Target, an AsnC/Lrp ligand binding domain-containing transcription regulator from unclassified Candidatus Bathyarchaeota (possibly one domain of it): MRAYIFVKTKPATSLRVVDRIKKRVKEVVQADAIYGRFDAVIIIEAPDLDSINEILYKVIEKDPNIIHTETSLVLSS

Starting binder, a 120-residue nanobody (VHH): QVQLVESGGGLVQAGGSLRLSCAASGSTIRDYSLGWYRQAPGKQREVVATSPSDGYTYYADSVKGRFTISRDNDKNTVDLQMNNLKPEDTADYYCRASGVDDDGTYVPYWGQGTQVTVSS

Modelled complex:
Amino acid sequence: MRAYIFVKTKPATSLRVVDRIKKRVKEVVQADAIYGRFDAVIIIEAPDLDSINEILYKVIEKDPNIIHTETSLVLSS
Amino acid sequence: QVQLVESGGGLVQAGGSLRLSCAASGSTIRDYSLGWYRQAPGKQREVVATSPSDGYTYYADSVKGRFTISRDNDKNTVDLQMNNLKPEDTADYYCRASGVDDDGTYVPYWGQGTQVTVSS
């Protein structure tokens, strides 16, 4: 199961957030700092939705520079 | 770090039962989310059952009422009791433990798998 996690960060912190999440979550496929509506995107592959939610709550939502996230699941079976 | 070793797989006739066991070493499983997953030949790995550290047990619809996951934090094990087995349950079964390690890293740990074959 693949998820796209769109991240709004505190100003000028998106590169640090991306670097930290890549180091702290082994299931990250890709993470990039971006310009636009969001400041970063994190792509995770995990075996089920509960595993993705666990990463969100235990790691991503605890990051001091992350203000807001919006998660989209990939629609492929 | 956590090491996981599955056991209890084998050949069984349809309608039969098996008990899979997953022994963990290297750390206690108390704070980890645990699960059993399976992969049939040519198919993607799928969730069978999960036992989160701080949540409700989950079962895939295909196994509800037939399979029971149980964890024993004292023995450092997670088991899968499989009853009323069907040919479609034939797969490699994998144990998984996931959580945040002491260094703050979220890590999944996987066992090597145990084969279950259900003959009609």

The site combined helical target residues (K23, R24, D50, S51, E54, I55, K58, V59) with loop residues (V25, K26, E27, P47, D48). Numbering is sequential along each chain, not an antibody scheme. All structures and effects on binding here were computed predictions, and none was measured.

In the starting nanobody, CDR3 residue Y106 formed backbone-to-backbone hydrogen bonds with target R24 and K26, while R96 made a salt bridge with target E27. Binder S33 and S98 hydrogen-bonded to target E54, and framework residues Y37, V47 and W110 covered the target's P47/D48 loop. Every mutation was in the binder. Each variant was built on and compared with the reference, meaning the best design up to that point.

The first variant was T28S/T57I, in CDR1 and CDR2, where neither threonine had a consistent contact with the target. It ranked about the same, so the starting design remained the reference. Neither new residue engaged the target, which probably explains why trimming one side chain and making the other more hydrophobic mattered little.

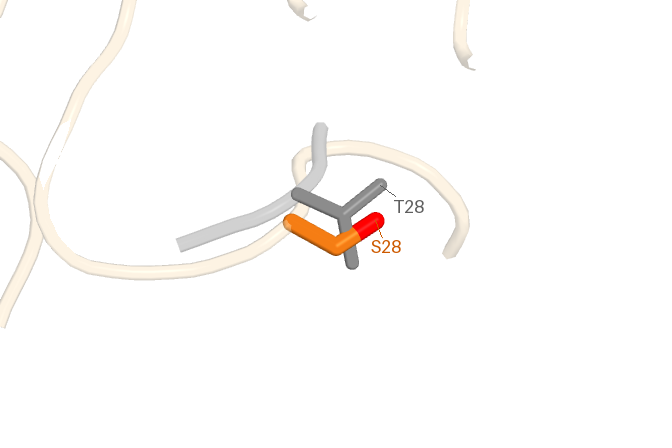
T28S with no target residue near enough to draw; close-ups show old side chains in gray, new ones in orange and target residues in blue. Dashes in these pictures mark polar contacts in a single prediction; a bond that most other predictions lack is treated as absent in the text.

Y106V/V107W changed two CDR3 neighbours. Besides its backbone bonds, Y106 lay against target V25, E54, I55 and V59 and hydrogen-bonded to E54, while V107 rested on target K26. The variant ranked far worse and could not be placed reliably on the target. Valine may have been too short to fill the tyrosine's space, although the bulky tryptophan could also have interfered.

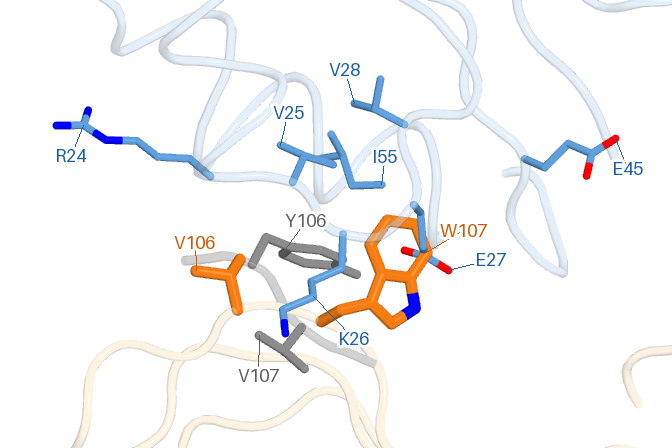
Y106V/V107W overlaid on the reference pose, with target R24, V25, K26, E27, V28, E45 and I55.

In D31Q/V100I, the CDR1 aspartate had only grazed target K58, and the CDR3 valine had leaned on that same lysine. This pair ranked better and became the reference. Q31 had no lasting contact, and I100 just reached target V59. A longer aliphatic side chain may suit that hydrophobic spot, but such light contacts do not really explain the gain.

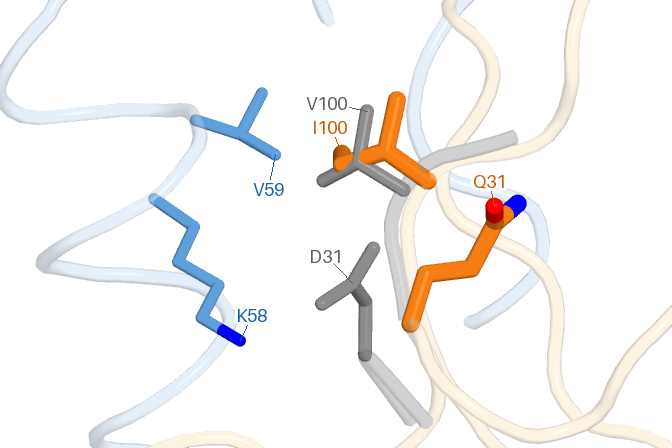
D31Q/V100I with target K58 and V59.

G104D/Y106V replaced a CDR3 glycine that brushed target R24, together with the tyrosine lying on target V25, I55 and V59. It ranked far worse, with no dependable binding mode predicted. Having appeared in two such variants, Y106V was the natural suspect, though it was never made alone.

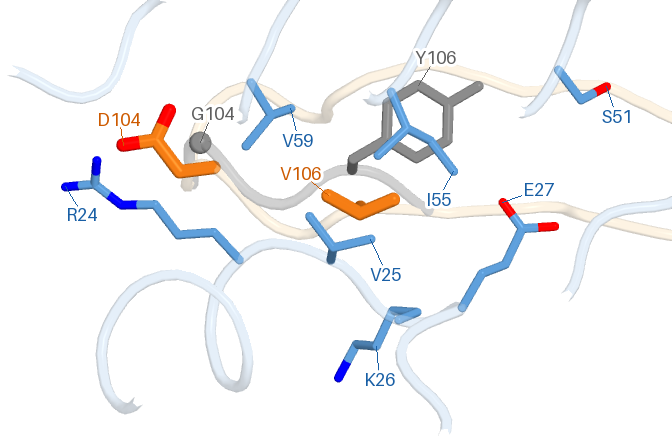
G104D/Y106V on the reference pose, with target R24, V25, K26, E27, S51, I55 and V59.

Q31D/P52Y restored the CDR1 aspartate and put a tyrosine in CDR2. Neither outgoing residue had held a contact with the target. The ranking was far worse, and the modelled complex was too uncertain to read. Since the starting design had accommodated D31, the aromatic ring at 52 seems the likelier cause, perhaps through crowding or a changed loop shape.

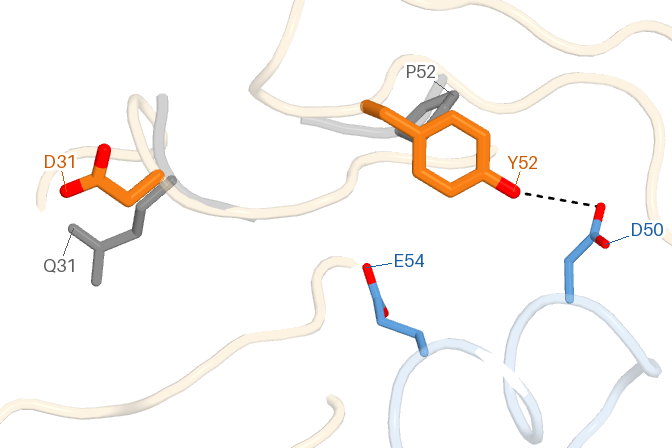
Q31D/P52Y with target D50 and E54.

P52R/T105V changed the same proline along with a CDR3 threonine that sat against target R24 and K26. The variant ranked better and was carried forward. V105 kept both contacts, R52 found no regular partner, and a hydrogen bond from binder S53 to target K58 disappeared. Valine has threonine's shape with a methyl in place of the hydroxyl, which may better suit the aliphatic stems of arginine and lysine. Either mutation could have supplied the gain.

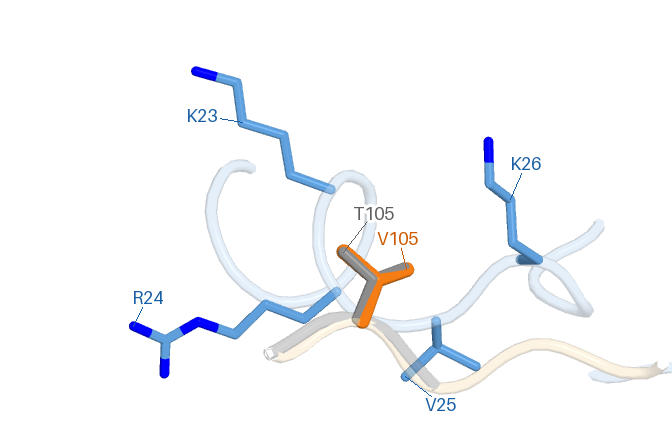
T105V beside target K23, R24, V25 and K26.

G104L/V105T enlarged the glycine near target R24 and reverted the valine lying on target R24 and K26. The result ranked far worse and gave no trustworthy pose. T105 had been compatible with this site earlier, so suspicion falls mainly on leucine. Glycine allows backbone angles that other residues resist, and CDR3 may have needed that freedom.

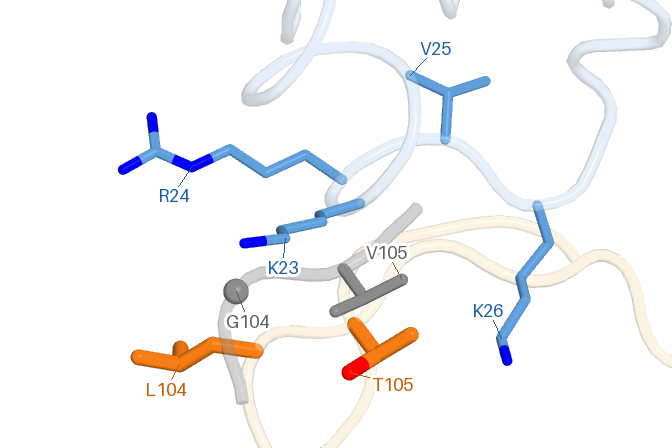
G104L/V105T superimposed on the reference pose, with target K23, R24, V25 and K26.

R96K/Y106W made two conservative changes in CDR3. R96 had paired with target E27, touched P47 and hydrogen-bonded to S51, while Y106 had held the target backbone and contacted V25, E54 and I55. This ranked far worse, leaving the binder's placement unresolved. Lysine lacks arginine's broad hydrogen-bonding group and tryptophan needs more room than tyrosine, so either could have spoiled the fit.

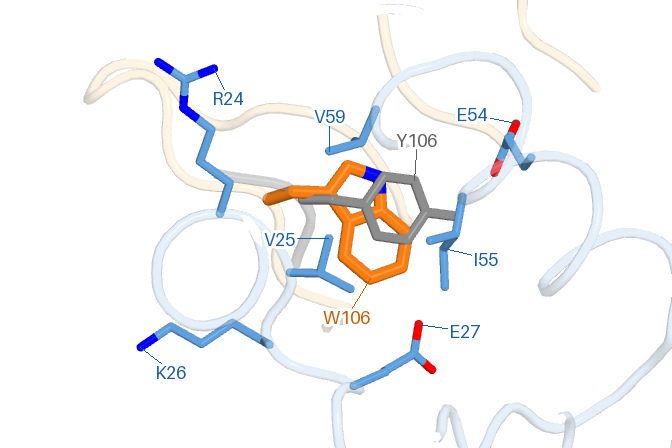
Y106W on the reference pose, with target R24, V25, K26, E27, E54, I55 and V59.

I100V/P108D altered the CDR3 isoleucine at the edge of target V59 and the proline resting on target E27. It ranked far worse, and no reliable complex emerged. An aspartate beside E27 would be expected to repel it, and removing proline could loosen the loop. The reversion at 100 may have added to the cost.

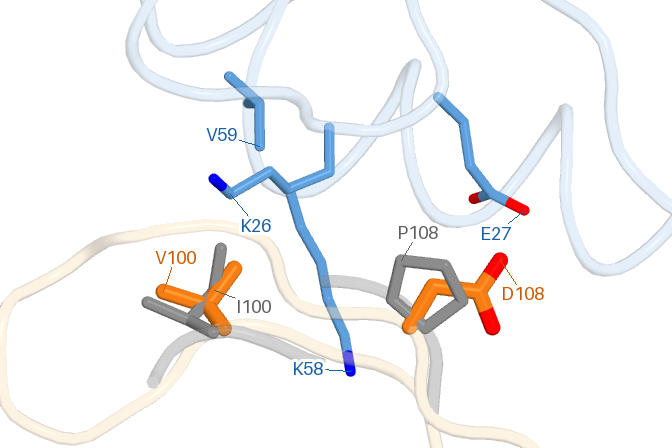
I100V/P108D overlaid on the reference pose, with target K26, E27, K58 and V59.

G104S/V105L revisited the glycine skimming target R24 and the valine against target R24 and K26. The pair ranked worse. S104 made a backbone hydrogen bond to R24, while L105 kept the R24 contact but lost K26. The added bond apparently did not offset a poorer leucine fit, reduced backbone freedom, or both.

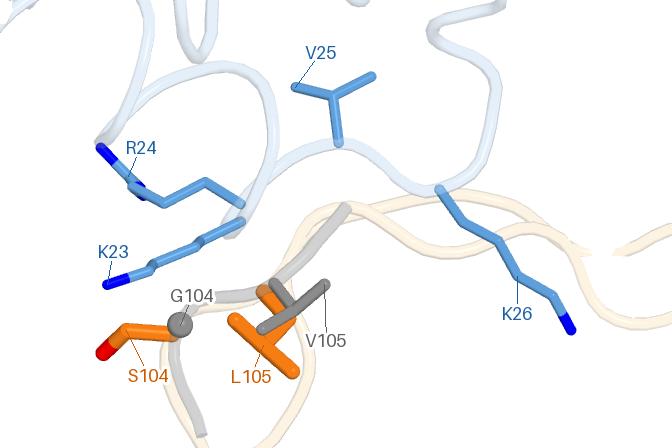
G104S/V105L near target K23, R24, V25 and K26.

S33F/S53D replaced a CDR1 serine hydrogen-bonded to target E54 and a CDR2 serine that by then had no stable partner. It ranked far better and became the reference. F33 spread over target D50, S51 and E54, and D53 formed a salt bridge with target K58, despite lying near the like-charged E54. Binder Y37 gained a hydrogen bond to target S51, and R52 settled against E54, while binder S98 and Y106 lost their hydrogen bonds to it. Broad aromatic packing and a new charge pair plausibly outweighed those polar bonds, though this variant could not separate the two contributions.

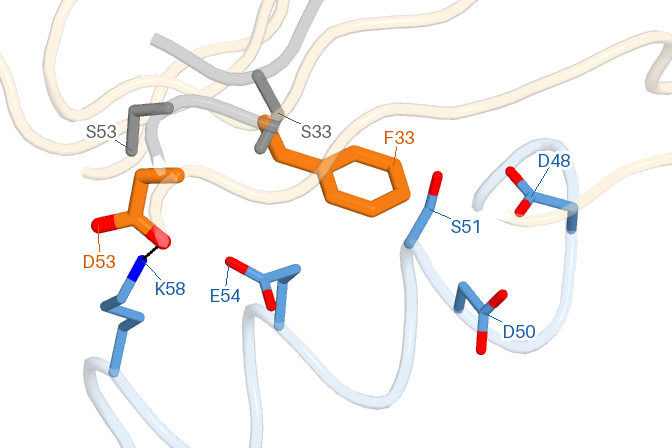
S33F/S53D with target D48, D50, S51, E54 and K58.

Q31Y/P108R exchanged a glutamine now just within reach of target K58 and the proline lying against target K26 and E27. The variant ranked far worse. Y31 still only grazed K58, whereas R108 formed a salt bridge with target E27, contacted P47 and hydrogen-bonded to S51. The binder shifted, taking F33 off target D50 and S51 and Y37 off P47. The arginine's new interactions probably came at the expense of a better overall arrangement.

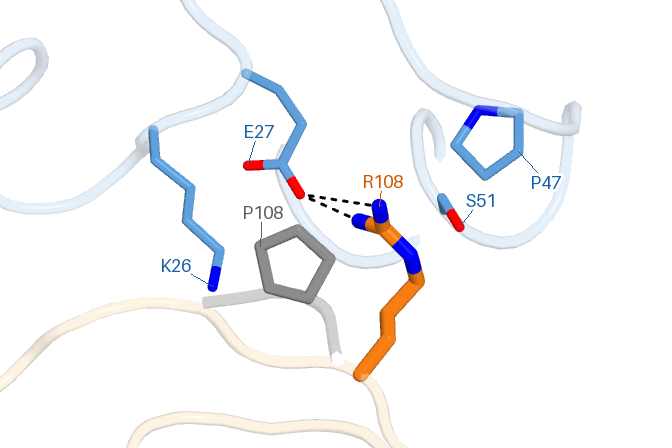
P108R among target K26, E27, P47 and S51.

T50R/Y58N changed two CDR2 residues at the rim: binder T50 lightly touched target D48 and D50, and binder Y58 brushed target D50. This combination ranked far worse. R50 made a salt bridge with target E54 and a hydrogen bond to S51, and N58 hydrogen-bonded to target D50. However, F33 again left D50 and S51 for target K58, suggesting that the arginine competed for the surface the ring had covered.

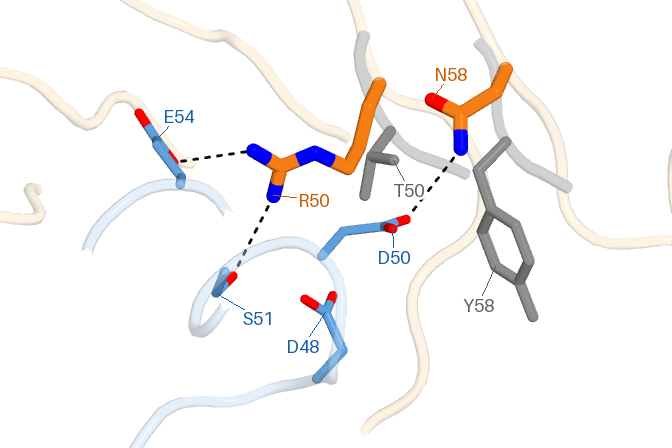
T50R/Y58N with target D48, D50, S51 and E54.

G104V/Y106I put beta-branched residues in place of the glycine near target R24 and the tyrosine covering target V25, I55 and V59. It ranked far worse, without a credible docked arrangement. Branching close to the backbone may have distorted the stretch that paired with target R24 and K26, and isoleucine also lacks the ring's reach.

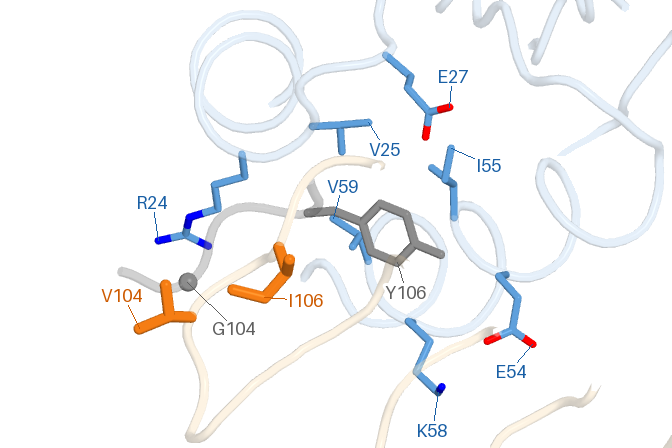
G104V/Y106I on the reference pose, with target R24, V25, E27, E54, I55, K58 and V59.

F33S/V105T reverted the phenylalanine on target D50, S51 and E54 and the valine on target R24. The ranking was far worse. T105 still contacted R24, and binder S33, S98 and Y106 regained their hydrogen bonds to target E54, but Y37 lost its bond to target S51 and R52 came off E54. Since the contact changes centred on the patch F33 had covered, losing the ring was probably the larger cost. Keeping D53 did not make up for the two reversions.

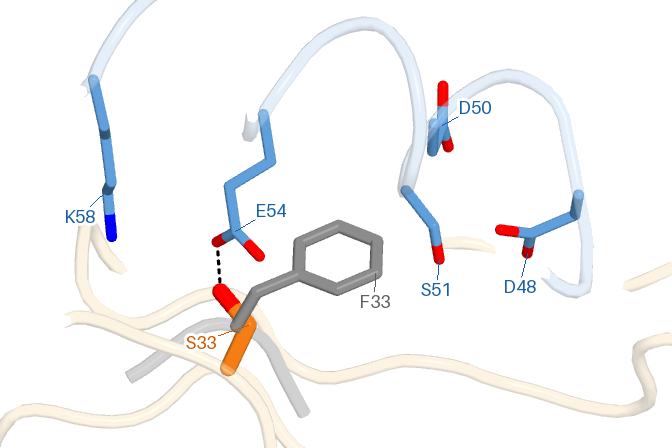
F33S with target D48, D50, S51, E54 and K58.

R96H/P108H replaced the arginine that engaged target E27, P47 and S51 and the proline against target K26 and E27. The double histidine ranked far worse, and its position on the target was uncertain. Histidine is shorter than arginine and mostly neutral, so it would be unlikely to preserve the salt bridge, and the loop may also have missed proline's rigidity.

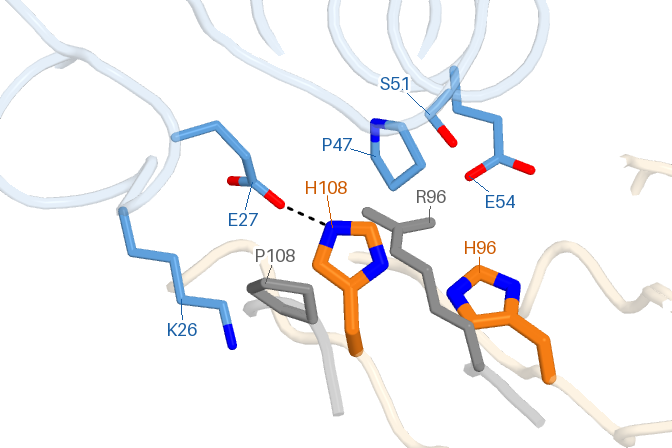
R96H/P108H with target K26, E27, P47, S51 and E54.

Y56D/G104S changed a CDR2 tyrosine in marginal contact with target D50 and the glycine beside target R24. It ranked worse and was not kept. D56 had no persistent contact, and S104 only skimmed R24. Binder R52 traded its packing against target E54 for a salt bridge, and Y106 reached target K58. These contacts offer no clear explanation, though extra negative charge near D50 or a stiffer CDR3 could have contributed.

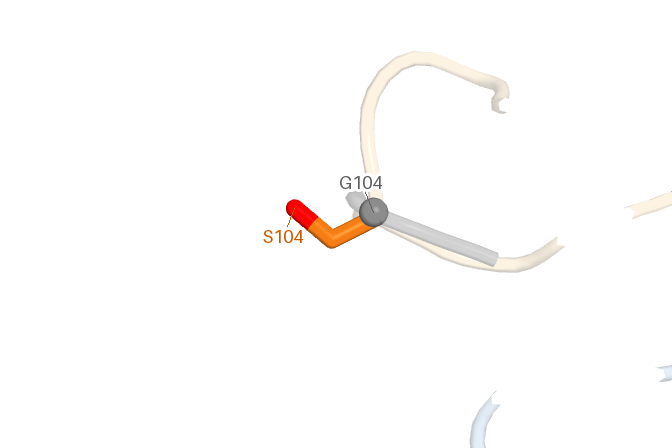
G104S, with no target residue close enough to be shown.

The best design overall was the reference established by S33F/S53D. It carried D31Q/S33F/P52R/S53D/V100I/T105V, ranked far better than the start and had a confidently predicted interface.

Its sequence: QVQLVESGGGLVQAGGSLRLSCAASGSTIRQYFLGWYRQAPGKQREVVATSRDDGYTYYADSVKGRFTISRDNDKNTVDLQMNNLKPEDTADYYCRASGIDDDGVYVPYWGQGTQVTVSS

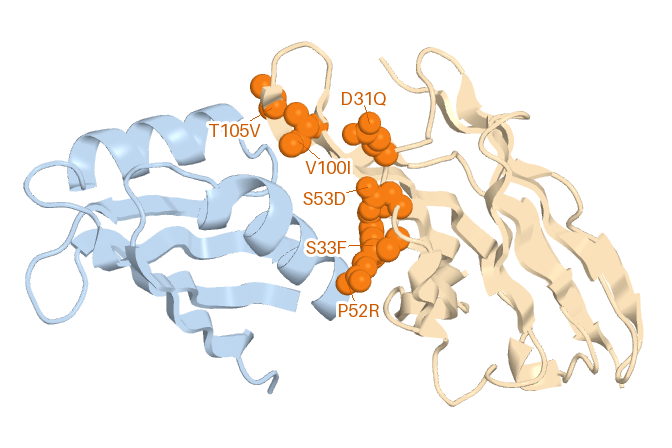
The whole final complex, with the target in pale blue, the binder in pale orange and side chains that differ from the start as orange spheres.

For this target, the predictions favored a CDR3 that paired its backbone with target R24 and K26 and laid Y106 across target V25, I55 and V59. Around that tyrosine they favored arginine at 96 for target E27 and S51, proline at 108, glycine at 104, and aliphatic V105 and I100 against target R24 and V59, respectively. The other side of the interface did best with an aromatic F33 over target D50, S51 and E54, R52 alongside, and an acidic D53 facing target K58. Framework Y37, V47 and W110 covered the target's P47/D48 loop but were never varied.

Because mutations came in pairs, these individual preferences are inferences. The predictions disfavored every variant that replaced binder R96, G104, Y106 or P108, as well as the one with tyrosine at 52. They also argued against arginine at 50 or 108, where new salt bridges came with displacement of F33. Preserving the shape of CDR3 and the seating of F33 and Y106 appeared to matter more for predicted binding than adding polar contacts.